Side-chain substitutions in a minibinder against ArsD

The target was the arsenical resistance operon trans-acting repressor ArsD, from Lactobacillales.

Target sequence: MKLELFEPAMCCETGICGPSFDRELIVIANIMQQLKDHPDIEVGRYNLAQNTQAFVENQTAIQLIHKEGKKVLPITIVDGQVVKTGAYPSPEEFTSYTKVDFSQIDHEHLMSE

Starting minibinder: SIPRRIRAARRRVRRARREGAGFFENLLPLLEEILDVAERTPSRRPARDSIKFVTIMLNYPPN

Modelled complex:
Amino acid sequence: MKLELFEPAMCCETGICGPSFDRELIVIANIMQQLKDHPDIEVGRYNLAQNTQAFVENQTAIQLIHKEGKKVLPITIVDGQVVKTGAYPSPEEFTSYTKVDFSQIDHEHLMSE
Amino acid sequence: SIPRRIRAARRRVRRARREGAGFFENLLPLLEEILDVAERTPSRRPARDSIKFVTIMLNYPPN
């Protein structure tokens, strides 16, 4: 299966601006990294600042962004189908899409520095 | 060349915004944000790709 995450423009992949950590983006980064350990799952994570070519090549993403602008981001596409817009999937939603259990990830990640 | 192309793309976005493109009101601020980040990015390839994306989006409405 293939999961693609199209994100807004960011200077830092762990958060937008400043020294503070974005807890949601830290959770997303951890989930995406764990998915890479599954050979049957292909993942792509693309942001408008560093991975713009992936956006250009995806007509579904282009059309949504043109129609709705920034508020449609992030866009999650699973096997070519849009499954979520305007917010990152929760760990439960990632579990549903991929069949990999992420139900405990938030708590463990919050305990890291 | 890249700094000049960013300035040119920014002028096009700002002109479209001033001309009251209400349909584009959510799009044009995003395009400016992309160009702002591209201007701060040291790598040429991401900056060039961002200019290409902005150009595609500005041209997209015409059939």

Every structure and outcome described here came from computational prediction, and none was measured.

We begin with p.Asn26Tyr/p.Ile34Trp, in the binder's second helix. Asn26 had grazed the target from Glu68 to Lys71, and Ile34 had rested on target Leu48. Predicted binding was weaker, so the starting design remained the parent sequence. The variant could not be placed reliably, perhaps because one or both rings were too bulky.

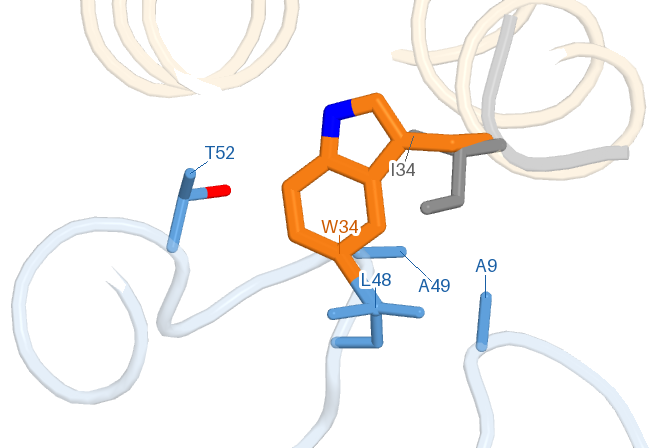
The p.Ile34Trp substitution, with the old side chain gray, the new one orange, and target Ala9, Leu48, Ala49 and Thr52 blue. Each close-up shows one of several predicted models, with close polar atoms joined by dashes; some don't hold up in repeat predictions, and the text doesn't count them.

Round two, p.Ile34Leu, changed only that isoleucine on target Leu48. It was predicted to strengthen binding greatly, and the variant became the parent sequence. Leu34 reached both Leu48 and Ala49 of the target. Binder Glu33 and Val37 gained target Met10 and binder Leu30 gained target Ile65, although binder Phe53 left target Phe55 and Val56. Leucine branches farther from the backbone than isoleucine, which probably suited both the helix and this nonpolar patch.

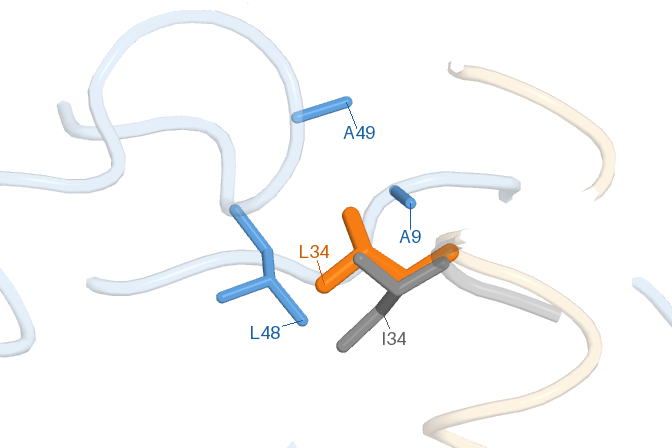
The p.Ile34Leu substitution beside target Ala9, Leu48 and Ala49.

Next came p.Leu34Trp/p.Val37Glu/p.Phe53Trp. Leu34 had touched target Leu48 and Ala49, Val37 target Met10 and Ala49, and Phe53, in the third helix, target Leu48, Thr52 and Ile62. By the model, this variant was far less likely to bind. No dependable pose emerged, suggesting that these largely nonpolar surfaces could not accept the added bulk, the charge, or both.

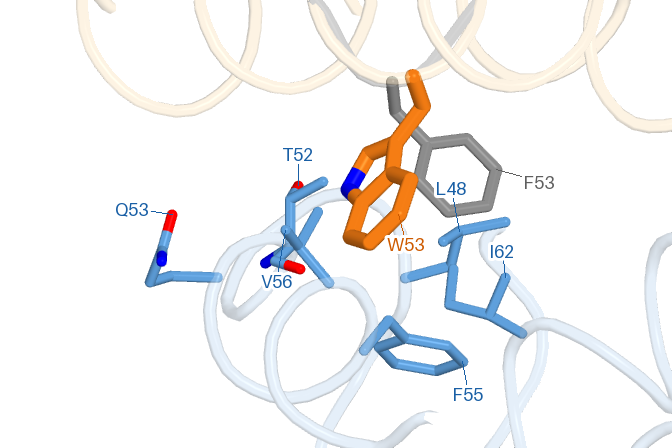
The p.Phe53Trp substitution laid onto the earlier pose, with target Leu48, Thr52, Phe55, Val56 and Ile62.

Round four was p.Glu33Ile/p.Met57Gln/p.Pro62His. Glu33 had touched target Met10 and formed a salt bridge with target Lys70. Met57 had lain against target Ile62, Ile65 and His66, its backbone hydrogen-bonded to that histidine, which Pro62 only skimmed. Predicted binding was much weaker, and the pose was uncertain. Removing a charge pair and putting an amide against isoleucines were both plausible costs.

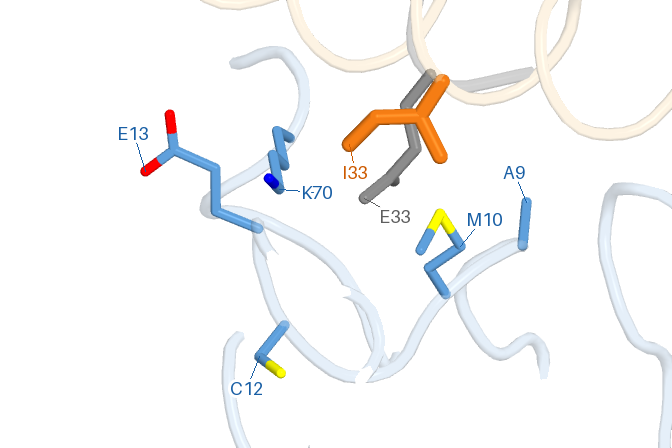
The p.Glu33Ile substitution laid onto the earlier pose, near target Met10, Glu13 and Lys70.

In p.Phe23Leu/p.Leu27Met/p.Leu34Met, the outgoing Phe23 had touched target His66, Leu27 target Ile65 and His66, and Leu34 target Leu48 and Ala49. The set was predicted to destabilize the complex. Leu23 found no steady partner, Met27 kept only target His66, and Met34 only target Leu48. Packing on target Met10 also lapsed. The flexible methionines may have filled these sites less snugly than leucines.

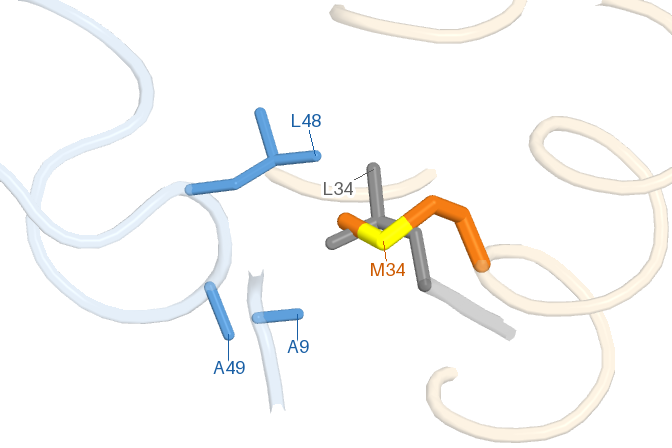
The p.Leu34Met substitution with target Ala9, Leu48 and Ala49.

Round six brought p.Asn26Tyr/p.Leu30Glu/p.Glu33Phe. All three old residues had met target Lys70: Asn26 through a hydrogen bond between backbones, Leu30 through packing, and Glu33 through its salt bridge. Leu30 had also covered target Leu48 and Ile65. The variant was expected to be a much weaker binder. Its placement was unresolved, and burying a charge at binder position 30 was one possible cause.

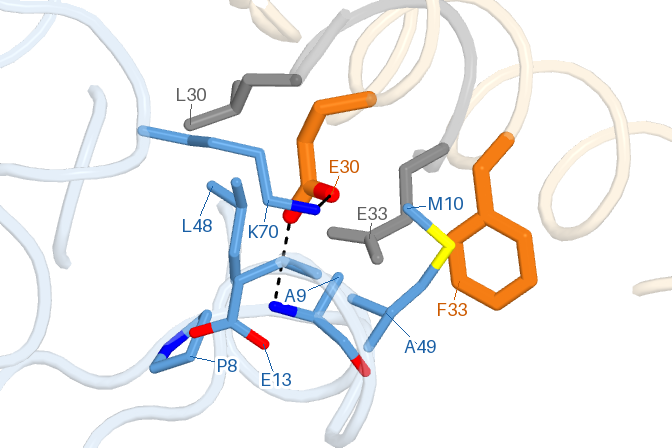
The p.Leu30Glu/p.Glu33Phe substitutions near target Met10, Leu48, Ala49 and Lys70.

Then p.Ile56Met replaced a third-helix residue that leaned on target Val56. Predicted binding was about the same, and the substitution was not kept. Methionine touched the same valine, so either nonpolar shape seemed adequate.

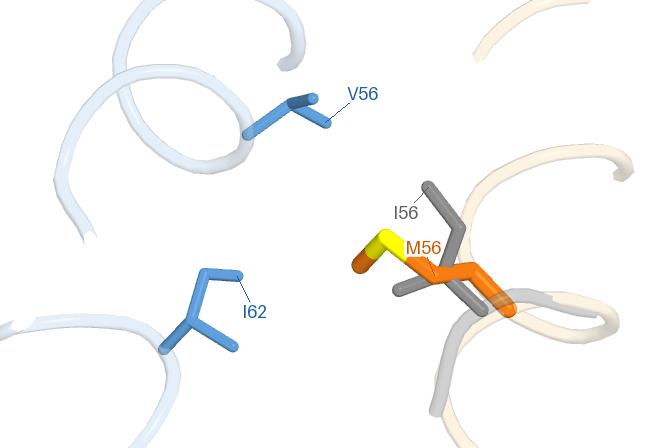
The p.Ile56Met substitution beside target Val56 and Ile62.

Round eight was p.Asn26Lys/p.Pro46Phe. Asn26 had made its backbone bond to target Lys70, while Pro46 had brushed target Ala49 and Gln50. The pair was predicted to weaken binding sharply. There was no trustworthy pose to explain this, though a new lysine might have been repelled by target Lys70 and Lys71.

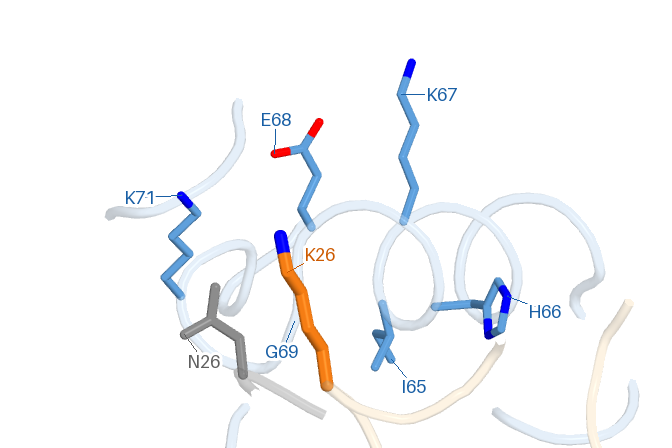
The p.Asn26Lys substitution near target Lys67, Glu68, Gly69 and Lys71.

The ninth round, p.Leu27Tyr/p.Val37Leu/p.Asp49Pro, replaced the leucine on target Ile65 and His66, the valine on target Met10 and Ala49, and the aspartate on target Thr52. The model rated this variant far less likely to bind and could not settle its position. Proline may have disturbed the third helix, or the larger side chains may have crowded the interface.

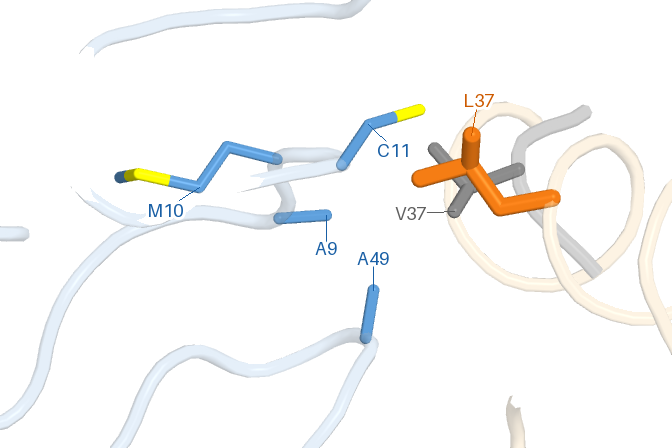
The p.Val37Leu substitution with target Ala9, Met10, Cys11 and Ala49.

Round ten combined p.Glu33Gln/p.Arg40Gly/p.Met57Thr. Glu33 had paired with target Lys70, Arg40 had just reached target Met10, and Met57 had spanned target Ile62, Ile65 and His66. Predicted binding was far weaker, with no reliable arrangement of the chains. The lost charge, a helix-loosening glycine and threonine's short reach could each have contributed.

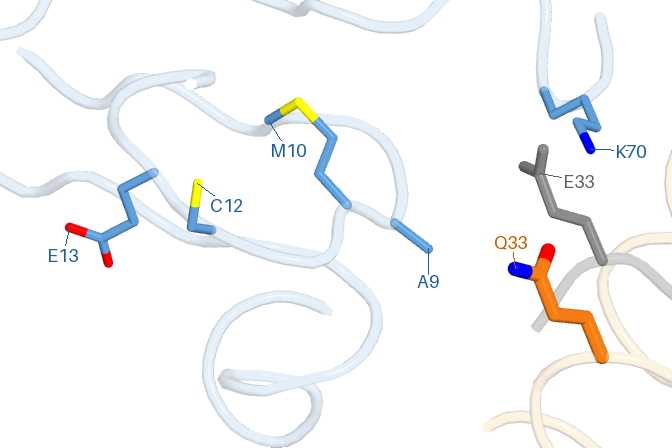
The p.Glu33Gln substitution near target Met10, Glu13 and Lys70.

That brings us to p.Pro29Asp/p.Tyr60Met. Pro29 had lacked a steady partner, whereas Tyr60 had touched target Ile62, Gln63 and His66, with hydrogen bonds to target Gln59 and His66. The pair was predicted to stabilize the complex greatly and entered the parent sequence. Met60 kept target Ile62 and His66, and Asp29 grazed target Lys70. Binder Asn26, Leu30 and Phe53 gained target Gly69, Leu73 and Ile65, respectively, while some other contacts lapsed. Removing a helical proline may have let the binder settle better, but neither substitution was tested alone.

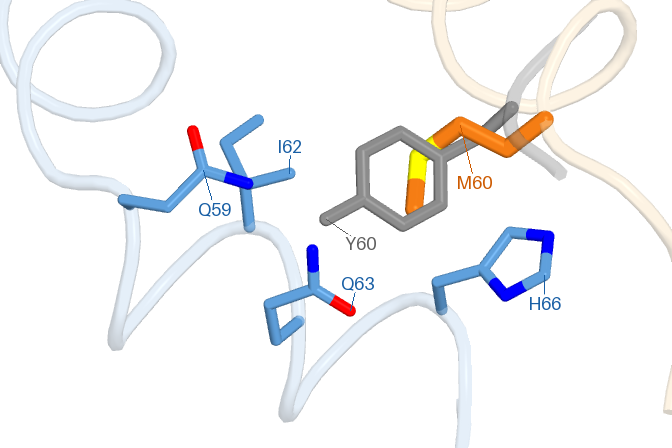
The p.Tyr60Met substitution with target Gln59, Ile62, Gln63 and His66.

Round twelve was p.Phe24Met/p.Met57Ser. Phe24 had rested on target Lys67, and Met57 on target Ile62 and His66. The result was expected to be a far weaker binder. Met24 moved to target Glu68, while Ser57 hydrogen-bonded to target His66 but no longer reached Ile62. Binder Leu27 and Phe53 both lost target Ile65. Alongside the glutamine and threonine variants, this suggested that binder position 57 needed a long nonpolar side chain.

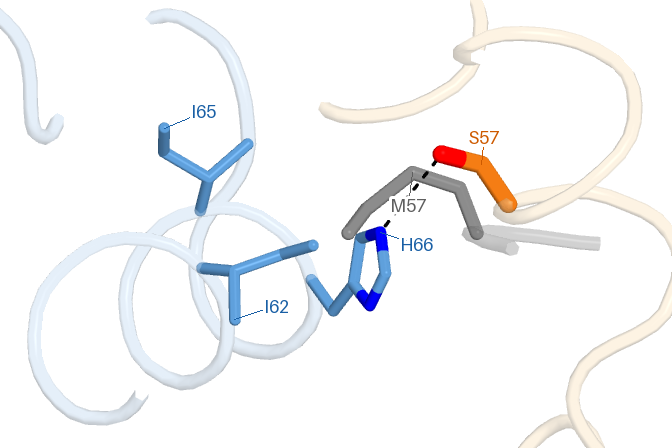
The p.Met57Ser substitution beside target Ile62, Ile65 and His66.

Next, p.Asn59Asp altered a third-helix residue with no lasting target contact. Predicted binding was essentially unchanged, and the parent sequence stood. Aspartate found no partner either, presumably leaving its charge too far away to matter.

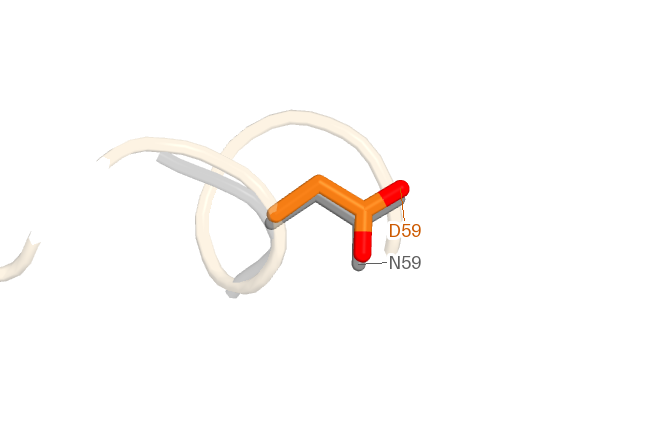
The p.Asn59Asp substitution, with no target residue near enough to draw.

In round fourteen, p.Asp29His/p.Phe53Met replaced the aspartate grazing target Lys70 and the ring lying across target Leu48, Thr52, Ile62 and Ile65. This was predicted to destabilize the complex severely. His29 had no steady contact, Met53 retained only target Thr52 and Ile62, and binder Glu33 came near the like charge of target Glu13. Losing the ring's broad coverage probably mattered, though the effects were not separated.

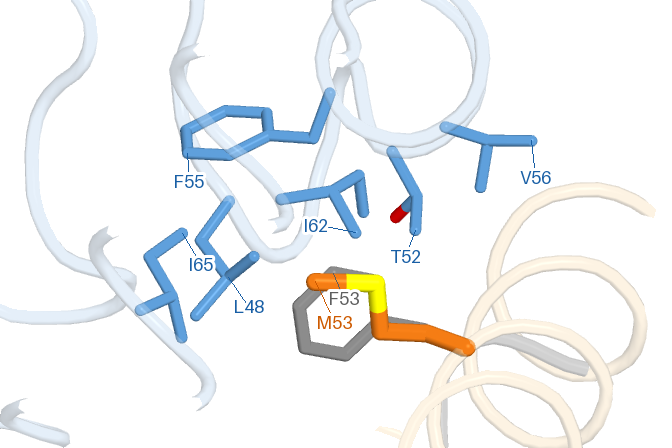
The p.Phe53Met substitution among target Leu48, Thr52, Phe55, Val56, Ile62 and Ile65.

Round fifteen was p.Phe24Leu/p.Pro46Lys/p.Ser50Met. Phe24 had touched target Lys67, Pro46 had skimmed target Ala49 and Gln50, and Ser50 had skimmed target Ala49 and Thr52. Predicted binding was stronger, and all three joined the parent sequence. Leu24 met target Glu68, Lys46 hydrogen-bonded to target Gln50, and Met50 covered target Ala49. Binder Asn26 traded its backbone bond for side-chain bonds to the target backbone at Glu68 and Lys70. The longer side chains at binder positions 46 and 50 may have turned glancing contacts into useful ones, but the credit belonged to the set.

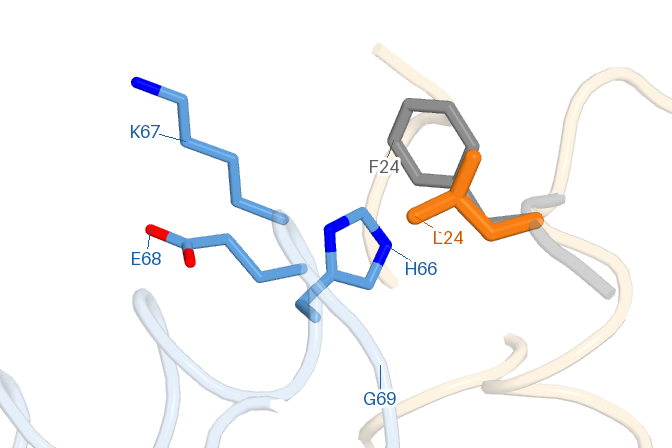
The p.Phe24Leu substitution near target His66, Lys67, Glu68 and Gly69.

Then came p.Leu27Ile/p.Asn63Arg. Leu27 had pressed on target Ile65 and His66, and Asn63 had lightly touched target His66 and Lys67. By the model, the variant was less likely to bind. Ile27 exchanged target Ile65 for Gly69, Arg63 sat near the positive target Lys67, and binder Asn26 lost its hydrogen bonds. Altered packing and charge repulsion were both reasonable explanations.

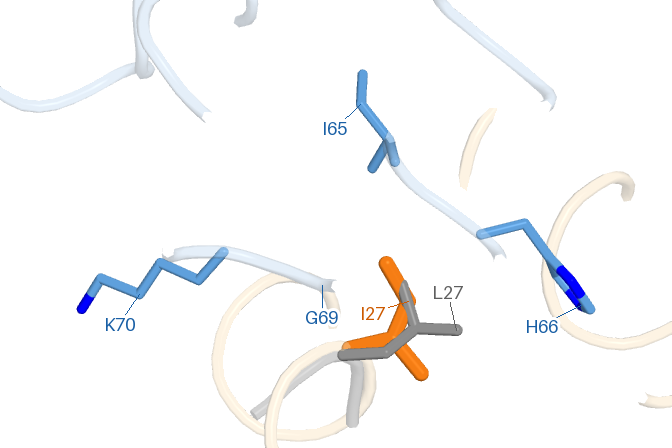
The p.Leu27Ile substitution with target Ile65, His66, Gly69 and Lys70.

Round seventeen was p.Asn26Asp/p.Val37Ile. Asn26 had touched target Gly69 and bonded to the backbone on either side, while Val37 had only brushed target Met10, Glu13 and Ala49. Predicted binding hardly moved, and the parent sequence was retained. Asp26 bonded to the target backbone at Lys70 and Lys71, and Ile37 settled against target Met10 and Ala49. The contacts did not explain why the extra packing brought no gain.

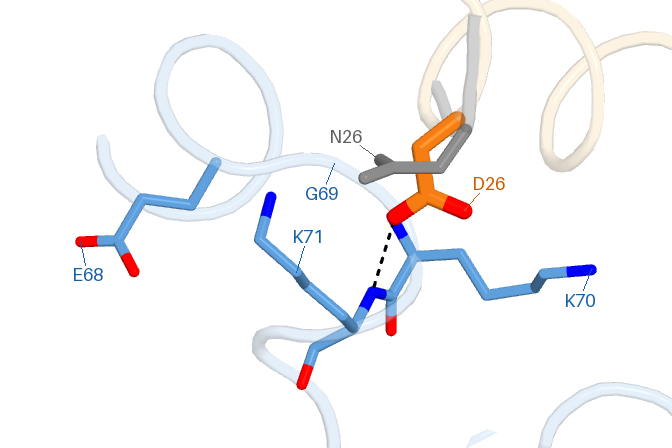
The p.Asn26Asp substitution beside target Glu68, Gly69, Lys70 and Lys71.

The best design overall was that of round fifteen, carrying p.Phe24Leu/p.Pro29Asp/p.Ile34Leu/p.Pro46Lys/p.Ser50Met/p.Tyr60Met. It was expected to be a far stronger binder than the start, and its interface was modelled with confidence.

Final sequence: SIPRRIRAARRRVRRARREGAGFLENLLDLLEELLDVAERTPSRRKARDMIKFVTIMLNMPPN

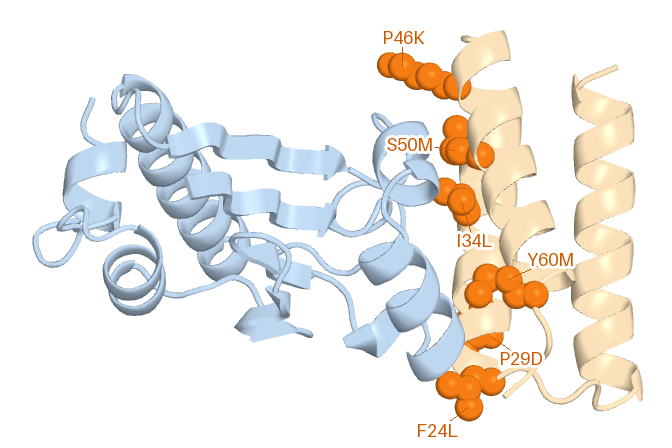
The whole final complex, with the target pale blue, the binder pale orange, and side chains that differ from the start as orange spheres.

So what did this target want from a binder? The predictions favored a nonpolar face of well-matched shapes: Leu34 on target Leu48 and Ala49, Leu30 on target Leu48, Lys70 and Leu73, and Leu27 on target Ile65 and His66. Beside these, the ring of binder Phe53 spanned the target from Leu48 to Ile65, while binder Met57 and Met60 covered target Ile62 and His66. Only the gain from Leu34 was isolated, and the other preferences rested on combined substitutions.

Around that core, the predictions favored a small hydrogen-bonding residue, asparagine or aspartate, at binder position 26, and a glutamate at 33 facing target Lys70. The best design also had longer side chains at 46 and 50, reaching target Gln50 and Ala49, and no proline at 29. Binder positions 56 and 59 tolerated conservative changes. Variants predicted to bind more weakly pointed to what to avoid in the binder: tryptophan or methionine at 34 or 53, polar residues at 30 or 57, replacing Leu27 or Glu33, proline at 49, and positive charges beside the target's lysines.